# Mutating an antibody Fv against OsmC

The target is osmotically inducible protein OsmC from Chloroflexota: MHAPADANGGTPMDYLLAGVAGCTAIDVIGILQKKRQNVVGLEVQIHGTQAETAPNVFTKAHITYIVRGENISPAAVEQAIELSETKYCSASIMFQRSGTQVTTEYRIEETAPAGAAL

The starting Fv, with its heavy (H:) and light (L:) chains each numbered sequentially, is: VH: EVQLVESGGGLVQPGGSLKLSCAASGFTISDDMMNWVRQAPGKGLEWVARIFYFLGIIDTYYADSVKDRFTISRDDSKNTAYLQMNNLKTEDTAVYYCAREPFGSPVSYFYWGQGTLVTVSS VL: QTVVTQEPSLTVSPGGTVTLTCGSSTGAVTEAHDVNWVQQKPGQAPRGLIGSTSHRFSGTPARFSGSLLGGKAALTLSGVQPEDEAEYYCLLWVKLLLVFGGGTKLTVL

Co-folded model of the target and the binder:
Amino acid sequence: MHAPADANGGTPMDYLLAGVAGCTAIDVIGILQKKRQNVVGLEVQIHGTQAETAPNVFTKAHITYIVRGENISPAAVEQAIELSETKYCSASIMFQRSGTQVTTEYRIEETAPAGAAL
Amino acid sequence: EVQLVESGGGLVQPGGSLKLSCAASGFTISDDMMNWVRQAPGKGLEWVARIFYFLGIIDTYYADSVKDRFTISRDDSKNTAYLQMNNLKTEDTAVYYCAREPFGSPVSYFYWGQGTLVTVSS
Amino acid sequence: QTVVTQEPSLTVSPGGTVTLTCGSSTGAVTEAHDVNWVQQKPGQAPRGLIGSTSHRFSGTPARFSGSLLGGKAALTLSGVQPEDEAEYYCLLWVKLLLVFGGGTKLTVL
């Protein structure tokens, strides 16, 4: 016998976390593009902590943004995350309003160096 | 060239109202964050309000000192921002500057108007 | 409730170097604060010098540089000129609000 979650690679609670990650990824990439950042990729990782007793609701969620691009501004990334988490990401705000402690961090991975000396 | 021209300043009694305008040229105000900043005589700069648009939402922010008395707005068809000031107090006496905060730019440079004077006095 | 603190006044000789600082009451100043530096001469409107912590505005002389230093934003003037005598404000983005420092009056003697 297999559990449906094992066959599909996640539990229903994992899909809620994926929804948050997807929601904030859309906001962050949209804001970075508006700010004319040269982004070539965005990865969003999320880890949720559930209460120890039933109904085992999320009590914490930690979101890590990995921004890949050229000459990416740390200020632009931090502003994009703050706007997403406080204004635009409905899924994350729903978690926050329910009492889930949402925390964030990011790193910037610079892609190929600027061209030869000009 | 980016230009911001404030108007609508003047003398008003305490408890009165006044509406300031900021006519913008050289950029489209709907693309950026627009701010009002004031400077009381002999004092430093104080941020007052911000308006911007993103994802179908117009967002506004206010300093605590003006919250519930001042309303920032804009008219995109006129490329103009406004500051409606109600229940004015003598401490609201200042030169009011309009300032552009680029949102569609990789670097956040503030562009300033020349200011308009508001005097709140009996 | 964030308070942004700057030196009230500084003096520098022509050709000298001076560093103005900008601190926050709530902790270290970071890139997220998106610090702007603004110059204002007597009777004039403010004009932007530096945006996004370190990026000079078009027309800002190369002797002006912005940085983060010791948990504060810093504006360094190297080779100060008499025309640099002015008031300098920093401006921070804090939780979607903007907060000015009290300003530093720079005297060039």

Every structure and outcome here is computed, and none comes from a binding measurement.

## H:F103→Q and H:P106→N

Both positions lie in CDR-H3. H:F103 rests against target residues I31, K34, K35 and L83, and H:P106 against target R36 (target residues carry no prefix).

The double mutant is predicted to bind worse than the start, and its placement on the target is uncertain. Polar amides may replace nonpolar rings poorly, though the two effects cannot be separated. Neither mutation is kept.

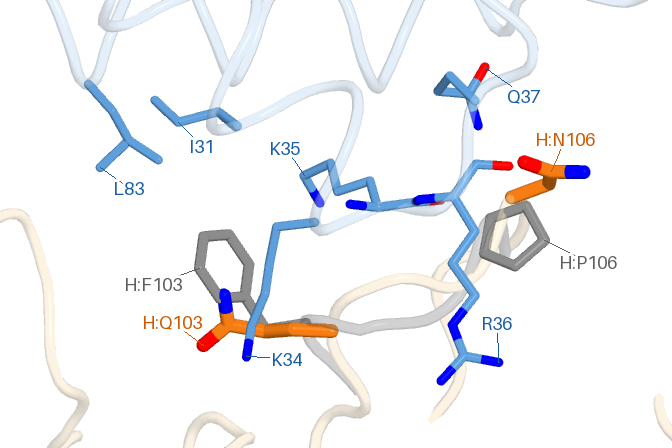
H:F103→Q and H:P106→N are overlaid on the earlier pose, with old side chains gray, new ones orange, and target I31, K34, K35, R36 and L83 blue. In every panel, a dashed line is a polar contact in that particular model; a bond that most other predictions lack is treated as absent in the text.

## H:D59→G

In CDR-H2, H:D59 forms a salt bridge with target K87 and a hydrogen bond to Y88.

Predicted affinity decreases sharply, so the aspartate stays. No reliable binding pose emerges. Glycine probably fails because it gives up the carboxylate's interactions, and it may also loosen the loop.

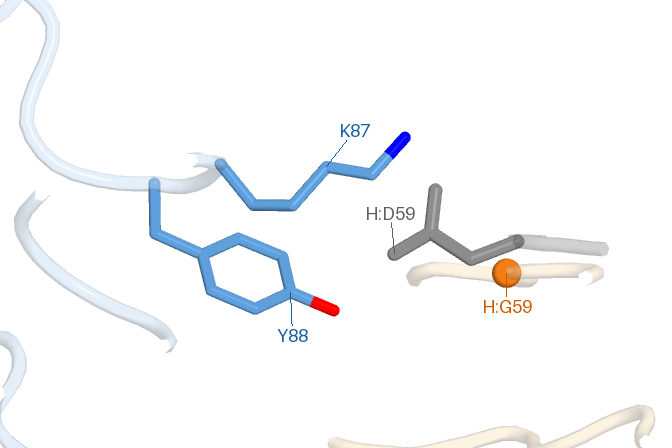
H:D59→G is overlaid on the earlier pose beside target K87 and Y88.

## L:A32→F

The small L:A32 of CDR-L1 sits against E78 on a target helix.

This mutation is predicted to be strongly deleterious and is dropped. The mutant cannot be placed with confidence, plausibly because a phenyl ring does not fit where a methyl group does.

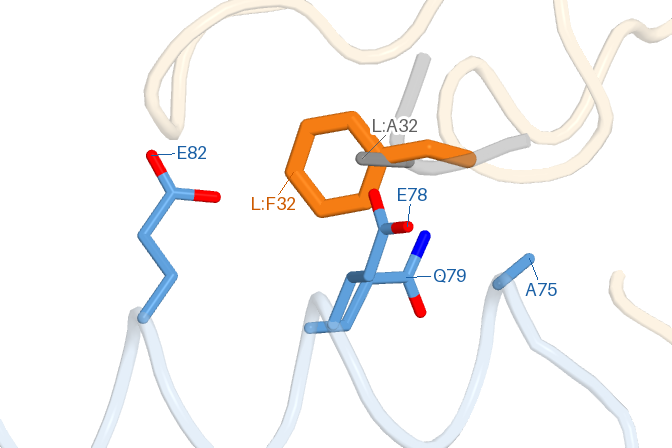
L:A32→F is shown with target A75, E78, Q79 and E82.

## H:S105→Y

H:S105, in CDR-H3, only grazes target K34 and K35.

Predicted binding is reduced, and the start remains the best design so far. With no dependable pose, the cause is unclear, although a bulky tyrosine could crowd the loop.

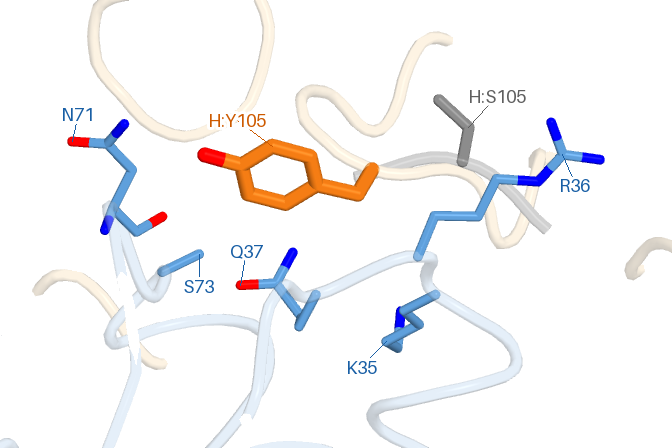
H:S105→Y is overlaid on the earlier pose near target K35, R36, Q37, N71 and S73.

## H:Y53→S and H:G104→A

H:Y53 in CDR-H2 has no consistent contact with the target. H:G104 in CDR-H3 makes a backbone hydrogen bond to target R36.

The pair is predicted to be beneficial, and this mutant becomes the best design so far. H:S53 brushes target Y88, while H:A104 meets K34 in place of the bond to R36. Removing an unengaged ring or stiffening a glycine position could each help, but neither is tested alone.

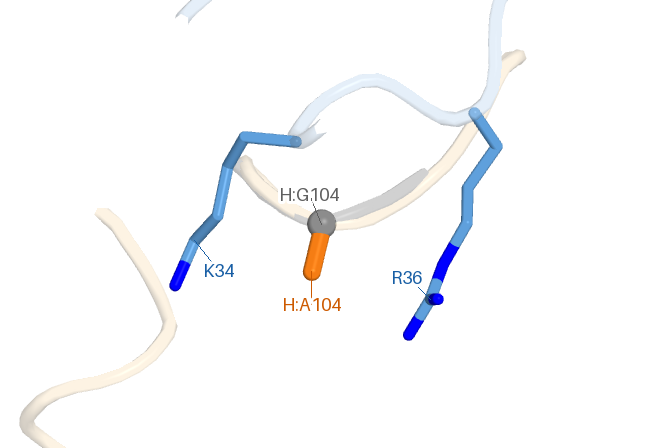
H:G104→A is shown with target K34 and R36.

## L:W93→S

In CDR-L3, L:W93 lays its large ring against target Q79.

Predicted affinity increases, and the serine is carried forward. L:S93 hydrogen-bonds to Q79, and L:A32 gains contact with target P74. Meanwhile, L:D34 loses its hydrogen bond to Q79, H:F103 leaves I31, and H:A104 leaves K34. A small hydroxyl side chain may suit the glutamine better and let the light chain settle, though these mixed changes do not fully explain the gain.

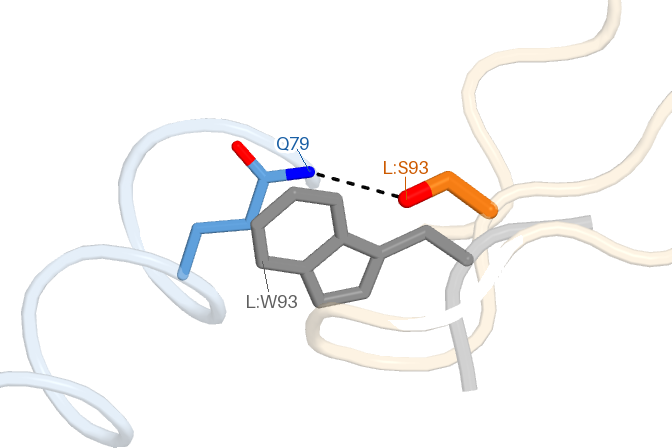
L:W93→S is shown beside target Q79.

## H:F103→E

In the best design so far, H:F103 lies along target K34 and K35.

The mutant is predicted to bind far worse and is set aside. H:E103 forms a salt bridge with K34, but the binder shifts. H:F52 moves from target L83 to K34, H:S53 makes a backbone hydrogen bond to K34, and H:L55 reaches I26. H:I57 loses Y88, and L:E31 loses P74.

Together with the earlier glutamine mutant, this suggests that the position needs a nonpolar surface against the lysines' hydrocarbon stems more than a partner for their charged tips.

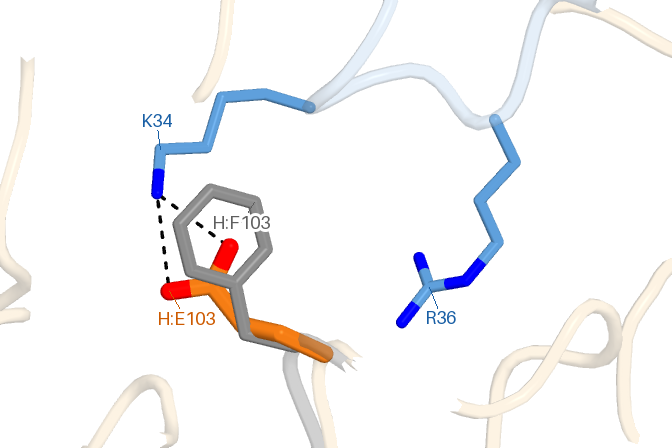
H:F103→E is shown near target K34 and R36, with the old binder overlaid on the new pose.

## L:L96→K

L:L96 of CDR-L3 nestles against Q79, E82 and L83 on a target helix.

Predicted binding is greatly reduced, so the leucine is retained. L:K96 touches E82 and T86 but gives up Q79 and L83, while H:D59 gains contact with K87. No salt bridge to E82 appears, so the lysine probably sacrifices a branched, hydrophobic fit for little return.

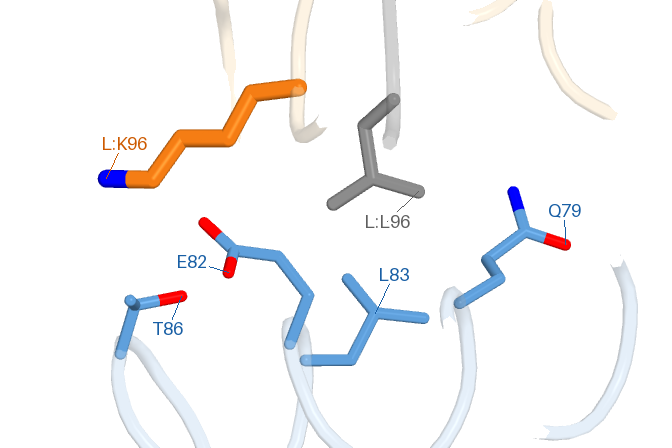
L:L96→K is shown with target Q79, E82, L83 and T86.

## H:F52→I

H:F52, in CDR-H2, makes a hydrophobic contact with target L83.

The mutation is predicted to be roughly neutral and is not adopted. H:I52 has no persistent target contact, but H:D59 now touches K87 and H:F103 regains I31. These gains may offset the loss, or the original contact may contribute little.

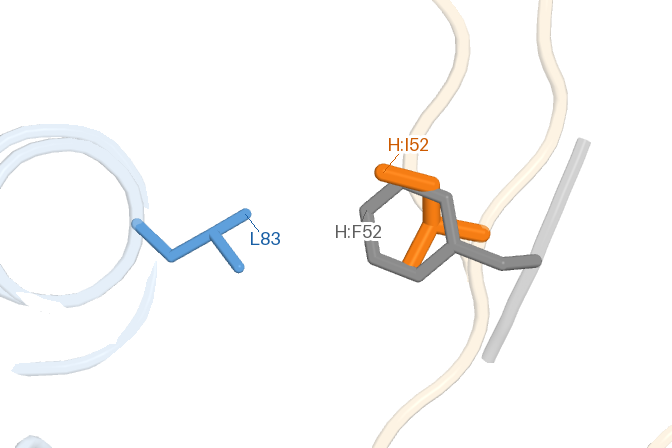
H:F52→I is shown beside target L83.

## H:L55→R

In the best design so far, H:L55 of CDR-H2 makes no lasting contact with the target.

Predicted binding is improved, and the arginine is carried forward. H:R55 forms a salt bridge with target D27 and a hydrogen bond to the backbone of I26. Its neighbour H:F54 gains a backbone hydrogen bond to Y88. Arginine's length and positive charge probably let it engage polar groups on this helix that leucine cannot use.

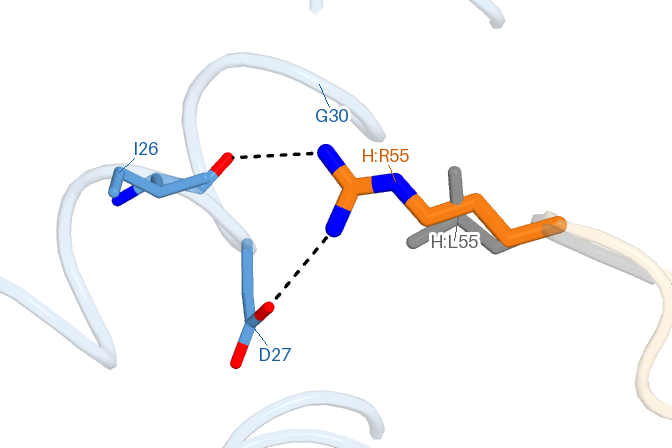
H:L55→R is shown with target I26, D27 and G30.

## L:D34→F

L:D34, in CDR-L1, sits against target A75.

Predicted affinity decreases steeply, and the aspartate stays. The mutant has no well-defined pose. As at nearby L:A32, there may be too little room for an aromatic ring against the helix, although losing the polar group could also matter.

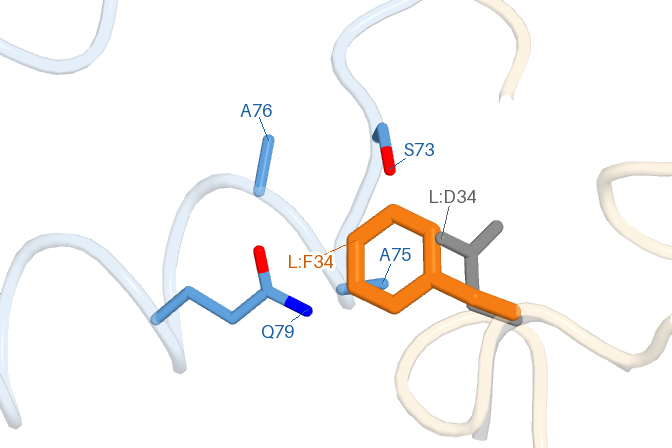
L:D34→F is overlaid on the earlier pose near target S73, A75, A76 and Q79.

## H:F54→R

H:F54 of CDR-H2 fits among target G30, I31, K34 and Y88, and makes a backbone hydrogen bond to Y88.

Arginine is predicted to be strongly deleterious here and is not kept. H:R54 touches only I31 and Y88, without the hydrogen bond, and H:R55 loses its bond to the I26 backbone. A flexible, charged side chain probably fills this largely nonpolar site poorly, and K34 may repel it.

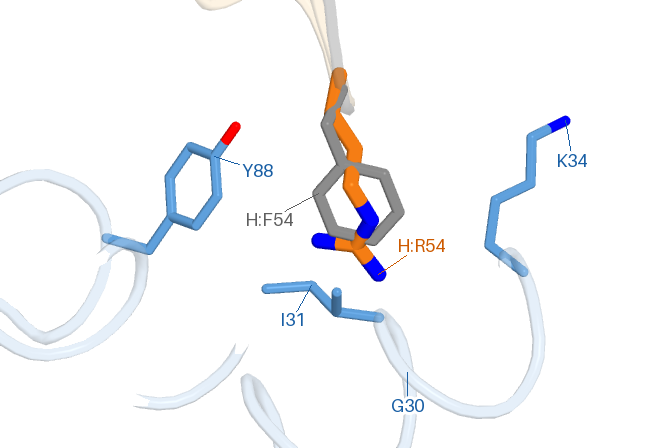
H:F54→R is shown with target G30, I31, K34 and Y88.

## H:F54→Y

This mutation adds a hydroxyl to the same ring, which contacts target G30, I31, K34 and Y88.

Predicted binding is essentially unchanged, so phenylalanine remains. H:Y54 keeps those neighbours and hydrogen-bonds to the backbone of G30 and I31. However, its backbone bond to Y88 is absent, as is the bond from H:R55 to I26. The ring seems to preserve the fit, while the hydrogen bonds gained and lost may cancel.

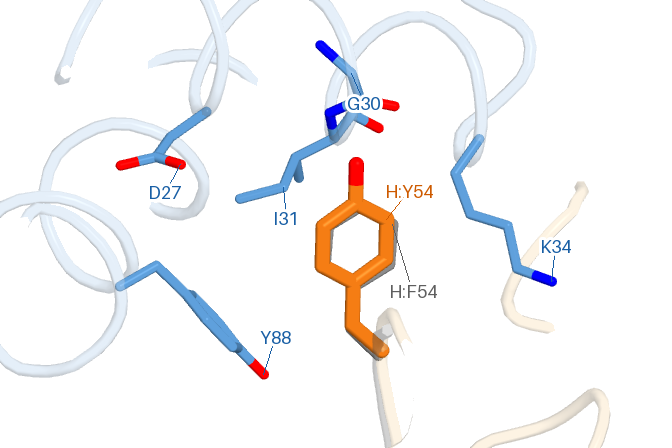
H:F54→Y is shown with target D27, G30, I31, K34 and Y88.

## H:F54→E and H:P106→D

Acidic residues replace both H:F54, which lies among target G30, I31, K34 and Y88, and H:P106, which rests on R36.

The double mutant is predicted to bind worse, and neither mutation is retained. H:E54 forms a salt bridge with K34 and still touches Y88, but loses G30, I31 and the backbone hydrogen bond. H:D106 stays against R36 without forming a salt bridge. Elsewhere, H:R55 loses its bond to I26, and H:A104 loses contact with R36. A cost from removing the aromatic ring would fit the other H:F54 mutants, but replacing the proline may contribute too.

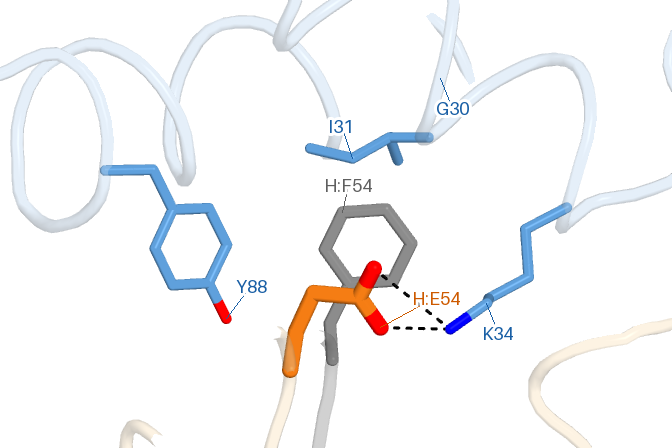
H:F54→E is shown with target G30, I31, K34 and Y88.

## The design with H:Y53→S, H:L55→R, H:G104→A and L:W93→S

The best design overall is: VH: EVQLVESGGGLVQPGGSLKLSCAASGFTISDDMMNWVRQAPGKGLEWVARIFSFRGIIDTYYADSVKDRFTISRDDSKNTAYLQMNNLKTEDTAVYYCAREPFASPVSYFYWGQGTLVTVSS VL: QTVVTQEPSLTVSPGGTVTLTCGSSTGAVTEAHDVNWVQQKPGQAPRGLIGSTSHRFSGTPARFSGSLLGGKAALTLSGVQPEDEAEYYCLLSVKLLLVFGGGTKLTVL

It is predicted to bind far better than the start, and its interface is modelled with moderate confidence.

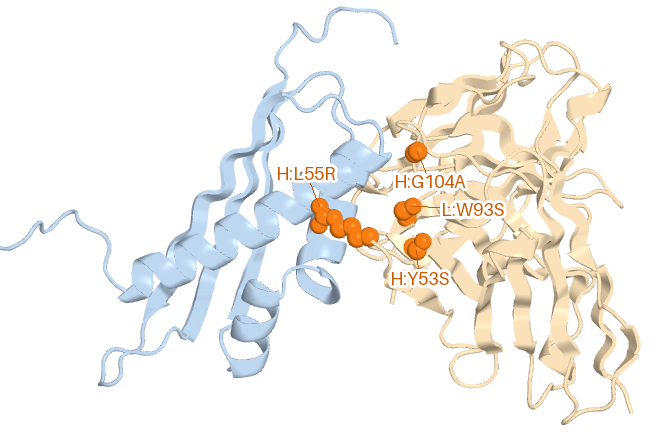
The whole final complex shows the target in pale blue and the binder in pale orange, with side chains that differ from the start as orange spheres.

## What OsmC wants from a binder

On the heavy chain, the predictions favor phenylalanine or tyrosine at H:54, against target G30, I31, K34 and Y88, and phenylalanine at H:103, along K34 and K35. They also favor arginine at H:55, reaching D27 and the I26 backbone, and aspartate at H:59, bonding to Y88. H:S53 and H:A104 are supported only as a pair, while H:52 accepts either phenylalanine or isoleucine.

On the light chain, which faces the helical stretch from target P74 to L83, the predictions favor leucine at L:96 and compact residues nearby: L:A32, L:D34 and L:S93. The serine's hydrogen bond to Q79 does not persist in the final model, so its small size may be what matters.

The predictions argue against bulky rings at these compact positions and at H:105, against glycine at H:59, and against charged side chains at H:54, H:103 or L:96. In this series, a new salt bridge accompanies better predicted binding when it comes from a previously unengaged position, and worse predicted binding when it replaces a well-seated aromatic ring.